# Mutating a nanobody against a saposin B-type protein

The starting design is a 119-residue nanobody (VHH) modelled against a largely helical saposin B-type domain-containing protein from *Diabrotica balteata*. All structures and binding effects here are computed estimates that experiments would need to confirm.

Target sequence: MKTTLFLAVLACVGLTVYGQKNDFFCDTCVSFATAIQNFVKEEIPLDQVEKDAQALCDLLPGDLKTFCEKDLLPEVEKIYNAVSSTSPQEICQDLELC

Starting nanobody: QVQLQESGGGLVQSGGSLRLSCAASRNISSFPGVGWYRQAPGNQRELVASITSNGLTFYVDSVKGRFTISRDIAENTVYLQMNSLNPEDTAVYYCKGLLIPGRRLREYWGKGTQVTVSS

This is the structural model for those sequences.
């Protein structure tokens, strides 16, 4: 009873937050992957992209900055290697952020 | 060398509008991002709005619905349209550009433009 009530409350809050966060998180992921795609087009090597990517997160307010730092920065290498053959939108779908 | 120059600040009455400009000396179509920041006396410089290379815009809550960031690629300029200004918007406004002038992303700041909102 108490556990079911707790899960039901979290699910309702989670659905509202997930829906709103997923929309913004998806858009943020696509912008991030697009910026990395541009780095690859400019022939910036991976190790430099890893150093530079924090600046992309610094342009985001509040929770989006935190999401970028915690969920996107660790994926830089995966995104970097994927953008030559996979669109930013598809990459973010594969990351389950779209 | 990359240069960012803000303009459009000034004195305006509460409820009024201003349009800030951030002109870049290089093509902004490849900028990973541009942000507007502001700093009131005694406060930290804070993000106000930003626009990314794919045109997605972000705003802090205190300015949503009142401020609009945009860009004009042909003029190499990013704008901040500020409507319904109130005295709490009084600050020096700075633009920050993320640019790739070589094989490295770099941050560039303008010198700032003063916005003063009288009651």
């Amino acid at each position: 009873m108490k556990t079911t009530l707790f899960l039901a409350v979290l699910a309702c809050v989670g659905l509202t937050v997930y829906g709103q966060k997923n929309d913004f998180f998806c858009d943020t992921c696509v912008s991030f992957a697009t910026a990395i795609q541009n780095f690859v087009k400019e022939e910036i090597p991976l190790d430099q992209v890893e150093k530079d990517a924090q600046a992309l997160c610094d342009l985001l307010p509040g929770d989006l900055k935190t999401f970028c730092e915690k969920d996107l920065l660790p994926e830089v290498e995966k995104i970097y290697n994927a953008v030559s053959s996979t669109s930013p939108q598809e990459i973010c779908q594969d990351l389950e952020l779209c | 060398q990359v240069q960012l120059q803000e303009s459009g600040g000034g004195l305006v009455q509460s409820g009024g509008s201003l349009r800030l400009s951030c002109a870049a000396s290089r093509n902004i179509s490849s900028f990973p991002g541009v942000g507007w920041y502001r700093q009131a006396p005694g406060n930290q410089r804070e993000l106000v709005a930003s626009i990314t290379s794919n045109g997605l815009t972000f705003y802090v809550d205190s300015v949503k619905g009142r401020f609009t960031i945009s860009r004009d690629i042909a003029e190499n300029t990013v704008y901040l349209q500020m409507n319904s200004l109130n005295p709490e918007d009084t600050a020096v406004y700075y633009c920050k550009g993320l640019l790739i002038p070589g094989r490295r992303l770099r941050e560039y700041w303008g010198k700032g433009t003063q916005v003063t909102v009288s009651s």

Numbering is sequential along each chain, not by an antibody scheme. The nanobody's framework and CDR2 meet the target around D58–L64, and CDR2 also reaches target D27 and S31. CDR3 lies across the target's F39, I44, A55, L56 and L59, with polar E43, Q48 and D52 alongside. Each round mutates the current lead, initially this design.

## Round 1: G33→Y

The model says G33→Y greatly weakens the interface. This CDR1 glycine only grazes target L59, and the tyrosine variant finds no reliable binding position. There may be no room for a ring here, and the mutation is dropped.

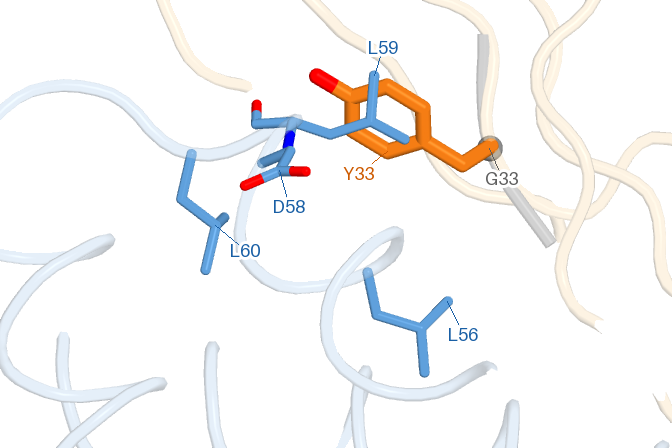
G33→Y overlaid on the earlier pose, with the old side chain gray, the new one orange and target L56, D58, L59 and L60 blue. Each close-up shows one of several predicted models, with close polar atoms joined by dashes; a bond that most other predictions lack is treated as absent in the text.

## Round 2: R104→P

The takeaway for R104→P is that predicted binding deteriorates. The CDR3 arginine rests against target Q48, whereas proline merely brushes Q48 and D52, probably for lack of reach. Binder P32 gains target L56, but binder L47 loses target L60. Arginine stays.

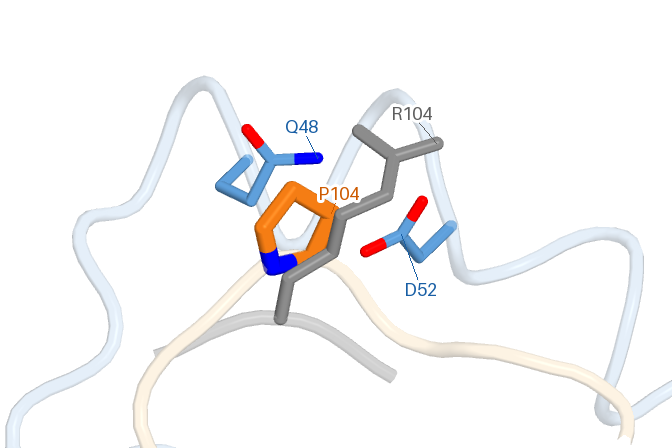
R104→P beside target Q48 and D52.

## Round 3: G35→L and I100→Y

The variant with G35→L and I100→Y is expected to be far less able to bind. Binder G35 skims target L59, while I100 sits against target F39 and I44. With both enlarged, no convincing complex forms. Either could cause crowding, and neither is kept.

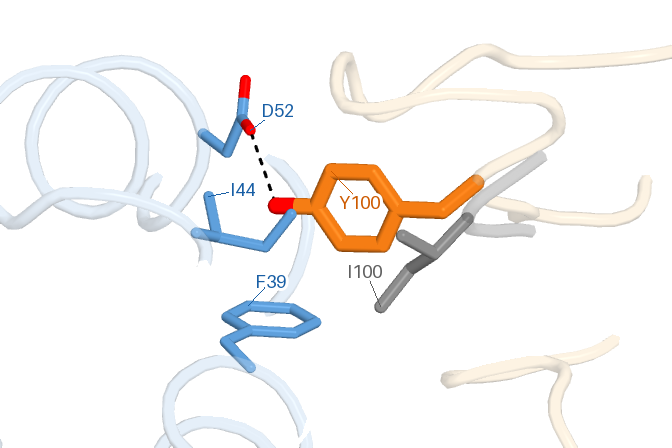
I100→Y near target F39, I44 and D52.

## Round 4: L98→S

Under L98→S, predicted affinity falls sharply. This CDR3 leucine covers the target's hydrophobic A55, L56 and L59. Small, polar serine presumably cannot replace that packing, and the model cannot place the variant with confidence. Leucine remains.

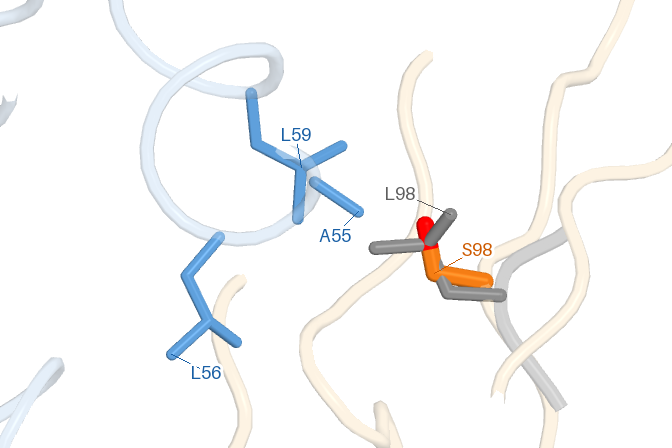
L98→S facing target A55, L56 and L59.

## Round 5: F58→L and R103→K

The model says F58→L with R103→K strengthens the interface. In CDR2, leucine keeps phenylalanine's contacts with target P61 and L64 but gives up L60. In CDR3, arginine's salt bridge to target E43 gives way to lysine hydrogen bonds with the backbone of E42 and E43. The credit cannot be divided, and both enter the current lead.

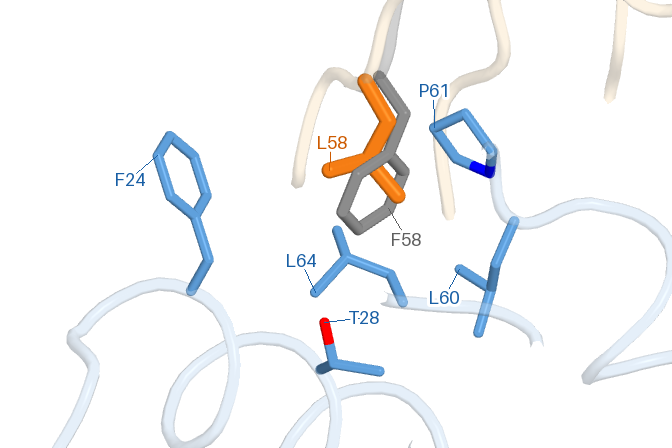
F58→L among target F24, T28, L60, P61 and L64.

## Round 6: Y59→K

For Y59→K, the computed result is poorer binding. Tyrosine and lysine alike make only glancing contact with target P61, so the contacts do not explain the loss. The current lead is unchanged.

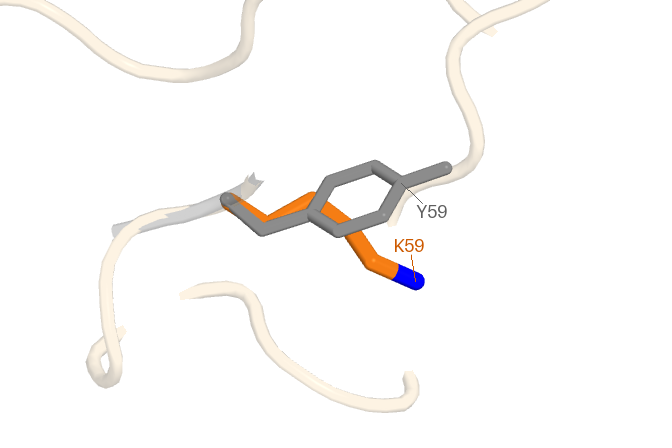
Y59→K, with no target residue close enough to draw.

## Round 7: I100→P

The I100→P variant is predicted to be much less able to bind. Isoleucine lies against target F39 and I44, while the proline variant has no dependable pose. Proline restricts the backbone, which may not suit CDR3 in this particular design. It is set aside.

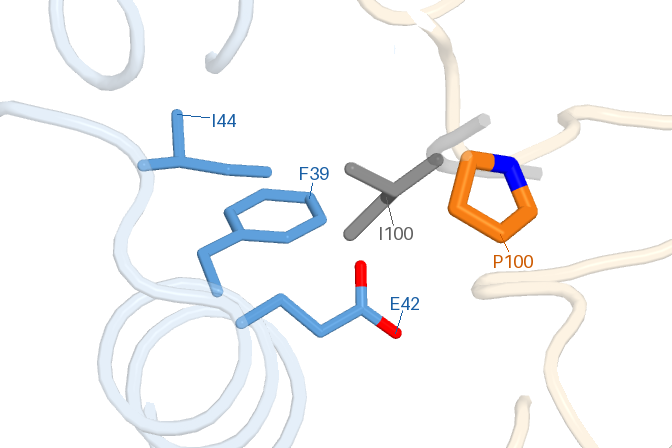
I100→P near target F39, E42 and I44.

## Round 8: T52→S and L105→P

Under T52→S and L105→P, modelled affinity drops steeply. Binder T52 hydrogen-bonds to target S31. Binder L105 touches target F39 and D52 and makes a backbone hydrogen bond to the latter. No credible complex survives. Proline's lack of a backbone NH is a plausible cause, but serine may contribute. Both are discarded.

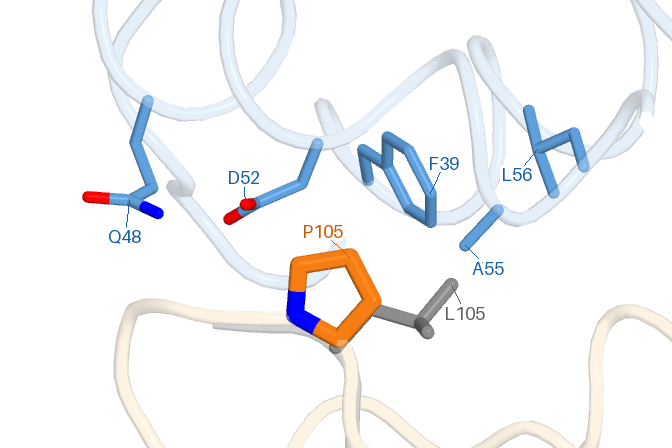
L105→P beside target F39, Q48, D52, A55 and L56.

## Round 9: L105→F

The model says L105→F weakens the interface severely. The ring retains target F39 and D52 and adds A55, but the backbone hydrogen bond to target D52 disappears. Binder I100 gains target E42, while binder R104 loses Q48. The extra bulk seems to displace CDR3, and leucine is retained.

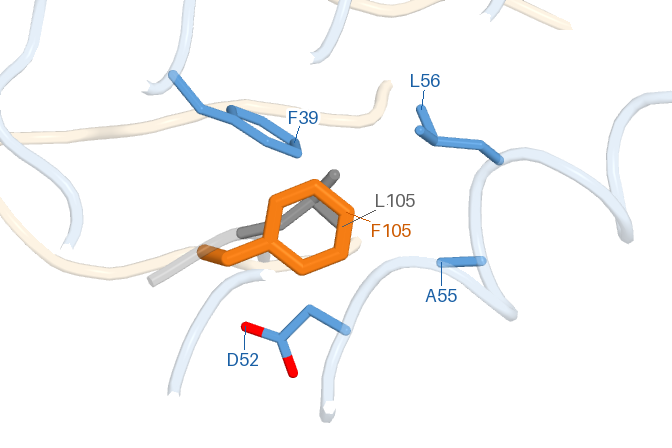
L105→F against target F39, D52, A55 and L56.

## Round 10: L56→M

With L56→M, binding is expected to deteriorate. Methionine keeps this CDR2 leucine's contact with target D27 and adds T28. The added contact does not account for the decline, though a more flexible side chain may cost more to hold still. The mutation is not kept.

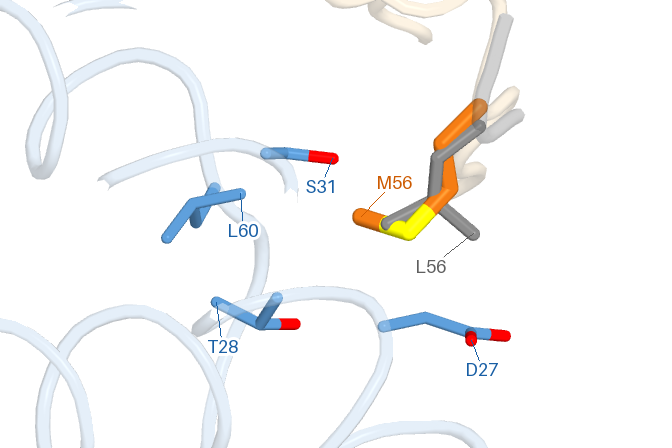
L56→M near target D27, T28, S31 and L60.

## Round 11: L56→E and L98→R

The variant carrying L56→E and L98→R is predicted to be far less able to bind, and it lacks a trustworthy pose. Glutamate would put negative charge near target D27, and arginine would put positive charge on target A55, L56 and L59. Either mismatch could be responsible, and both leucines stay.

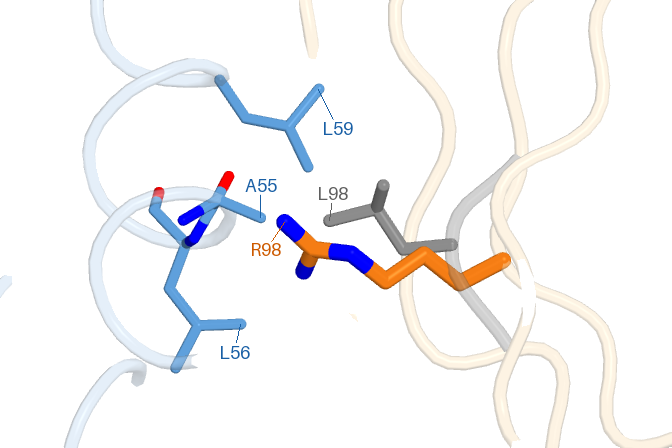
L98→R overlaid on the earlier pose, facing target A55, L56 and L59.

## Round 12: S50→F and I100→V

Under S50→F and I100→V, computed affinity falls a long way. Phenylalanine removes the hydroxyl with which binder S50 can bond to the backbone of target L59, and valine shortens the side chain facing target F39 and I44. The model finds no reliable arrangement. The effects cannot be separated, and neither mutation advances.

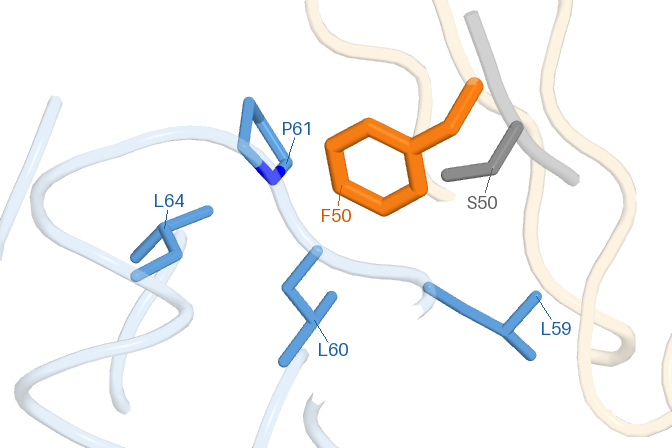
S50→F beside target L59, L60, P61 and L64.

## Round 13: T52→F

The model says T52→F strengthens the interface. Threonine's hydrogen bond to target S31 is lost, but the ring lies against S31 and extends to L59 and L60. Framework Y37 also gains contact with target L59 and recovers its starting hydrogen bond to the backbone of target D58. Covering the leucines apparently outweighs the lost bond, and F52 joins the current lead.

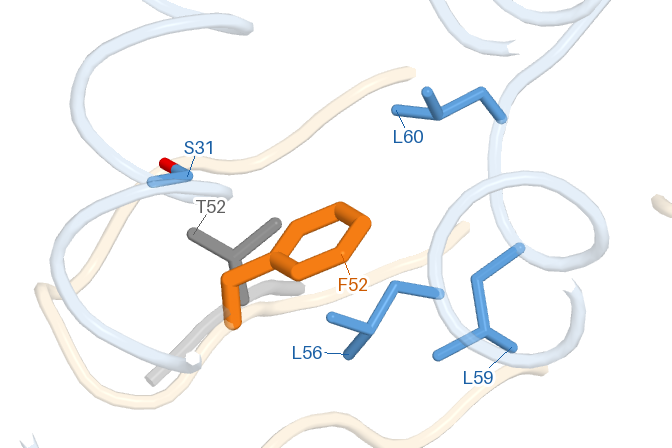
T52→F against target S31, L56, L59 and L60.

## Round 14: N54→H and R104→K

For N54→H with R104→K, predicted binding worsens. Asparagine touches target S31 and T34, whereas histidine touches V30 and S31 and loses the hydrogen bond to S31. Lysine keeps target Q48 but lacks the salt bridge that arginine now makes with target D52. Either lost bond could matter, and both mutations are dropped.

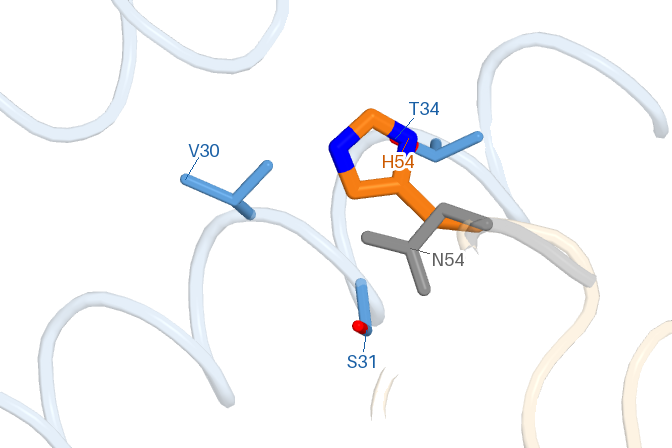
N54→H near target V30, S31 and T34.

## Round 15: P101→L

The P101→L variant is expected to be better able to bind. Neither residue keeps steady contact with the target, but binder L105 now reaches target L56. Removing proline may let CDR3 settle differently, an indirect benefit. L101 is carried forward.

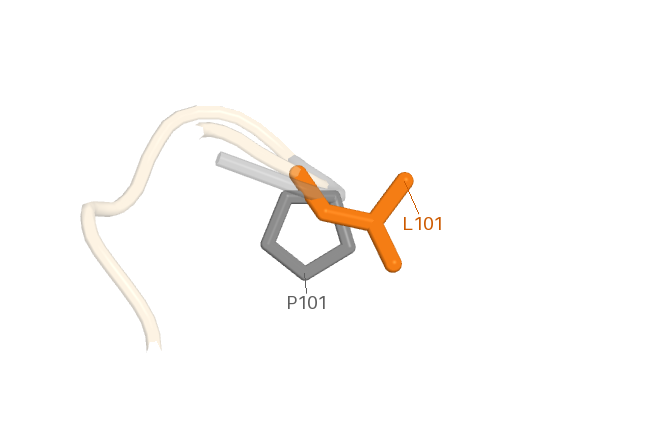
P101→L, with no target residue near enough to draw.

## Round 16: F52→N

Under F52→N, predicted affinity moves downward. Asparagine hydrogen-bonds to target S31 but leaves L59 and L60, while binder N54 shifts from target S31 to a hydrogen bond with T34. As with threonine, a polar bond seems worth less here than hydrophobic coverage. F52 stays.

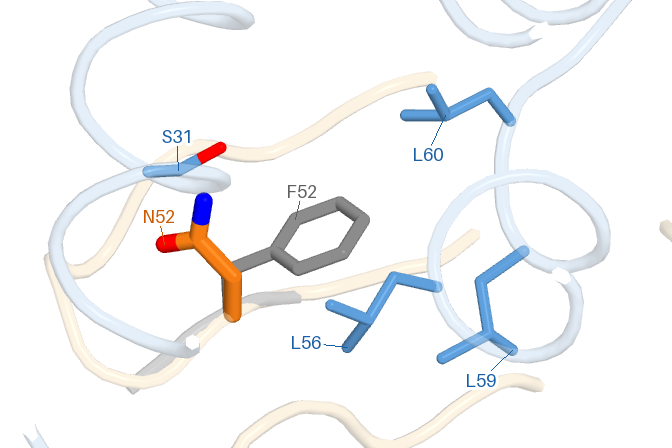
F52→N beside target S31, L56, L59 and L60.

## Round 17: N54→D and I100→P

The model says N54→D with I100→P strengthens the interface. Aspartate preserves asparagine's packing and hydrogen bond with target S31. Proline keeps target F39 and E42, which isoleucine contacts in the current lead, but loses N38. Binder P32 gains target F39, and binder L105 loses target L56. Both mutations are adopted.

The same proline fares badly in round 7, so context matters. The neighboring P101→L may make it tolerable, but F52 and D54 are also new since then.

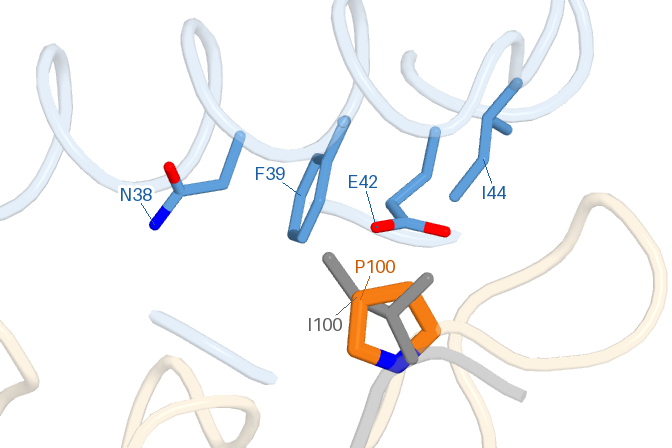
I100→P near target N38, F39, E42 and I44.

## Round 18: F52→D

The takeaway for F52→D is a large loss of predicted binding. The ring spanning target S31, L59 and L60 becomes a short, charged group, and no convincing pose remains. Burying a carboxylate against leucines is probably costly, so phenylalanine is retained.

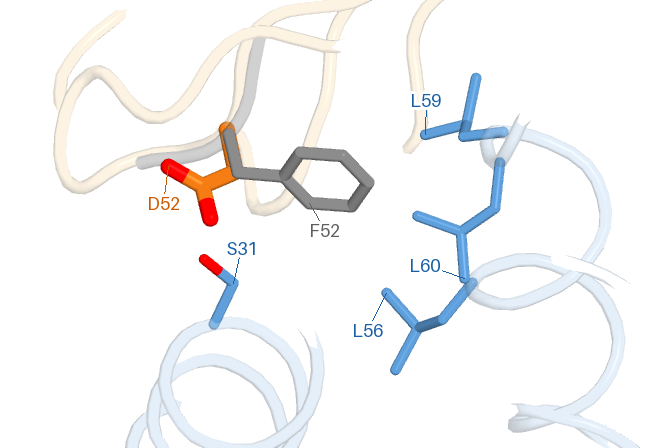
F52→D overlaid on the earlier pose, beside target S31, L56, L59 and L60.

## The resulting design

The best design comes from round 17 and carries T52→F, N54→D, F58→L, I100→P, P101→L and R103→K. Its interface is modelled with confidence, and it is predicted to bind far better than the start.

Final nanobody: QVQLQESGGGLVQSGGSLRLSCAASRNISSFPGVGWYRQAPGNQRELVASIFSDGLTLYVDSVKGRFTISRDIAENTVYLQMNSLNPEDTAVYYCKGLLPLGKRLREYWGKGTQVTVSS

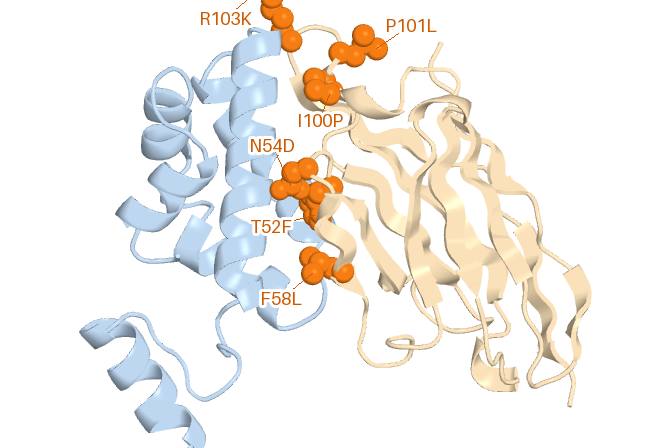
The final complex, with the target pale blue, the binder pale orange and side chains that differ from the start as orange spheres.

## What this target wants from a binder

The predictions favor hydrophobic coverage of the target's A55, L56, L59, L60, P61 and L64. Binder L98 and an aromatic ring at 52 have the clearest support, with L47 and L58 extending the patch. Target F39 is covered by binder P32, P100 and L105, although proline at 100 depends on its context.

Around this core, the favored design has hydrogen bonds from binder Y37 and S50 to the backbone of target D58 and L59, from binder D54 to target S31, and from the backbone of binder L105 to target D52. The predictions also prefer leucine at binder 56 and 101, tyrosine at 59 and arginine at 104.

They argue against polar or charged residues at binder 52 and 98, bulky rings at 33 and 105, and proline at 104. Added contact appears to help only when the surrounding fit is preserved.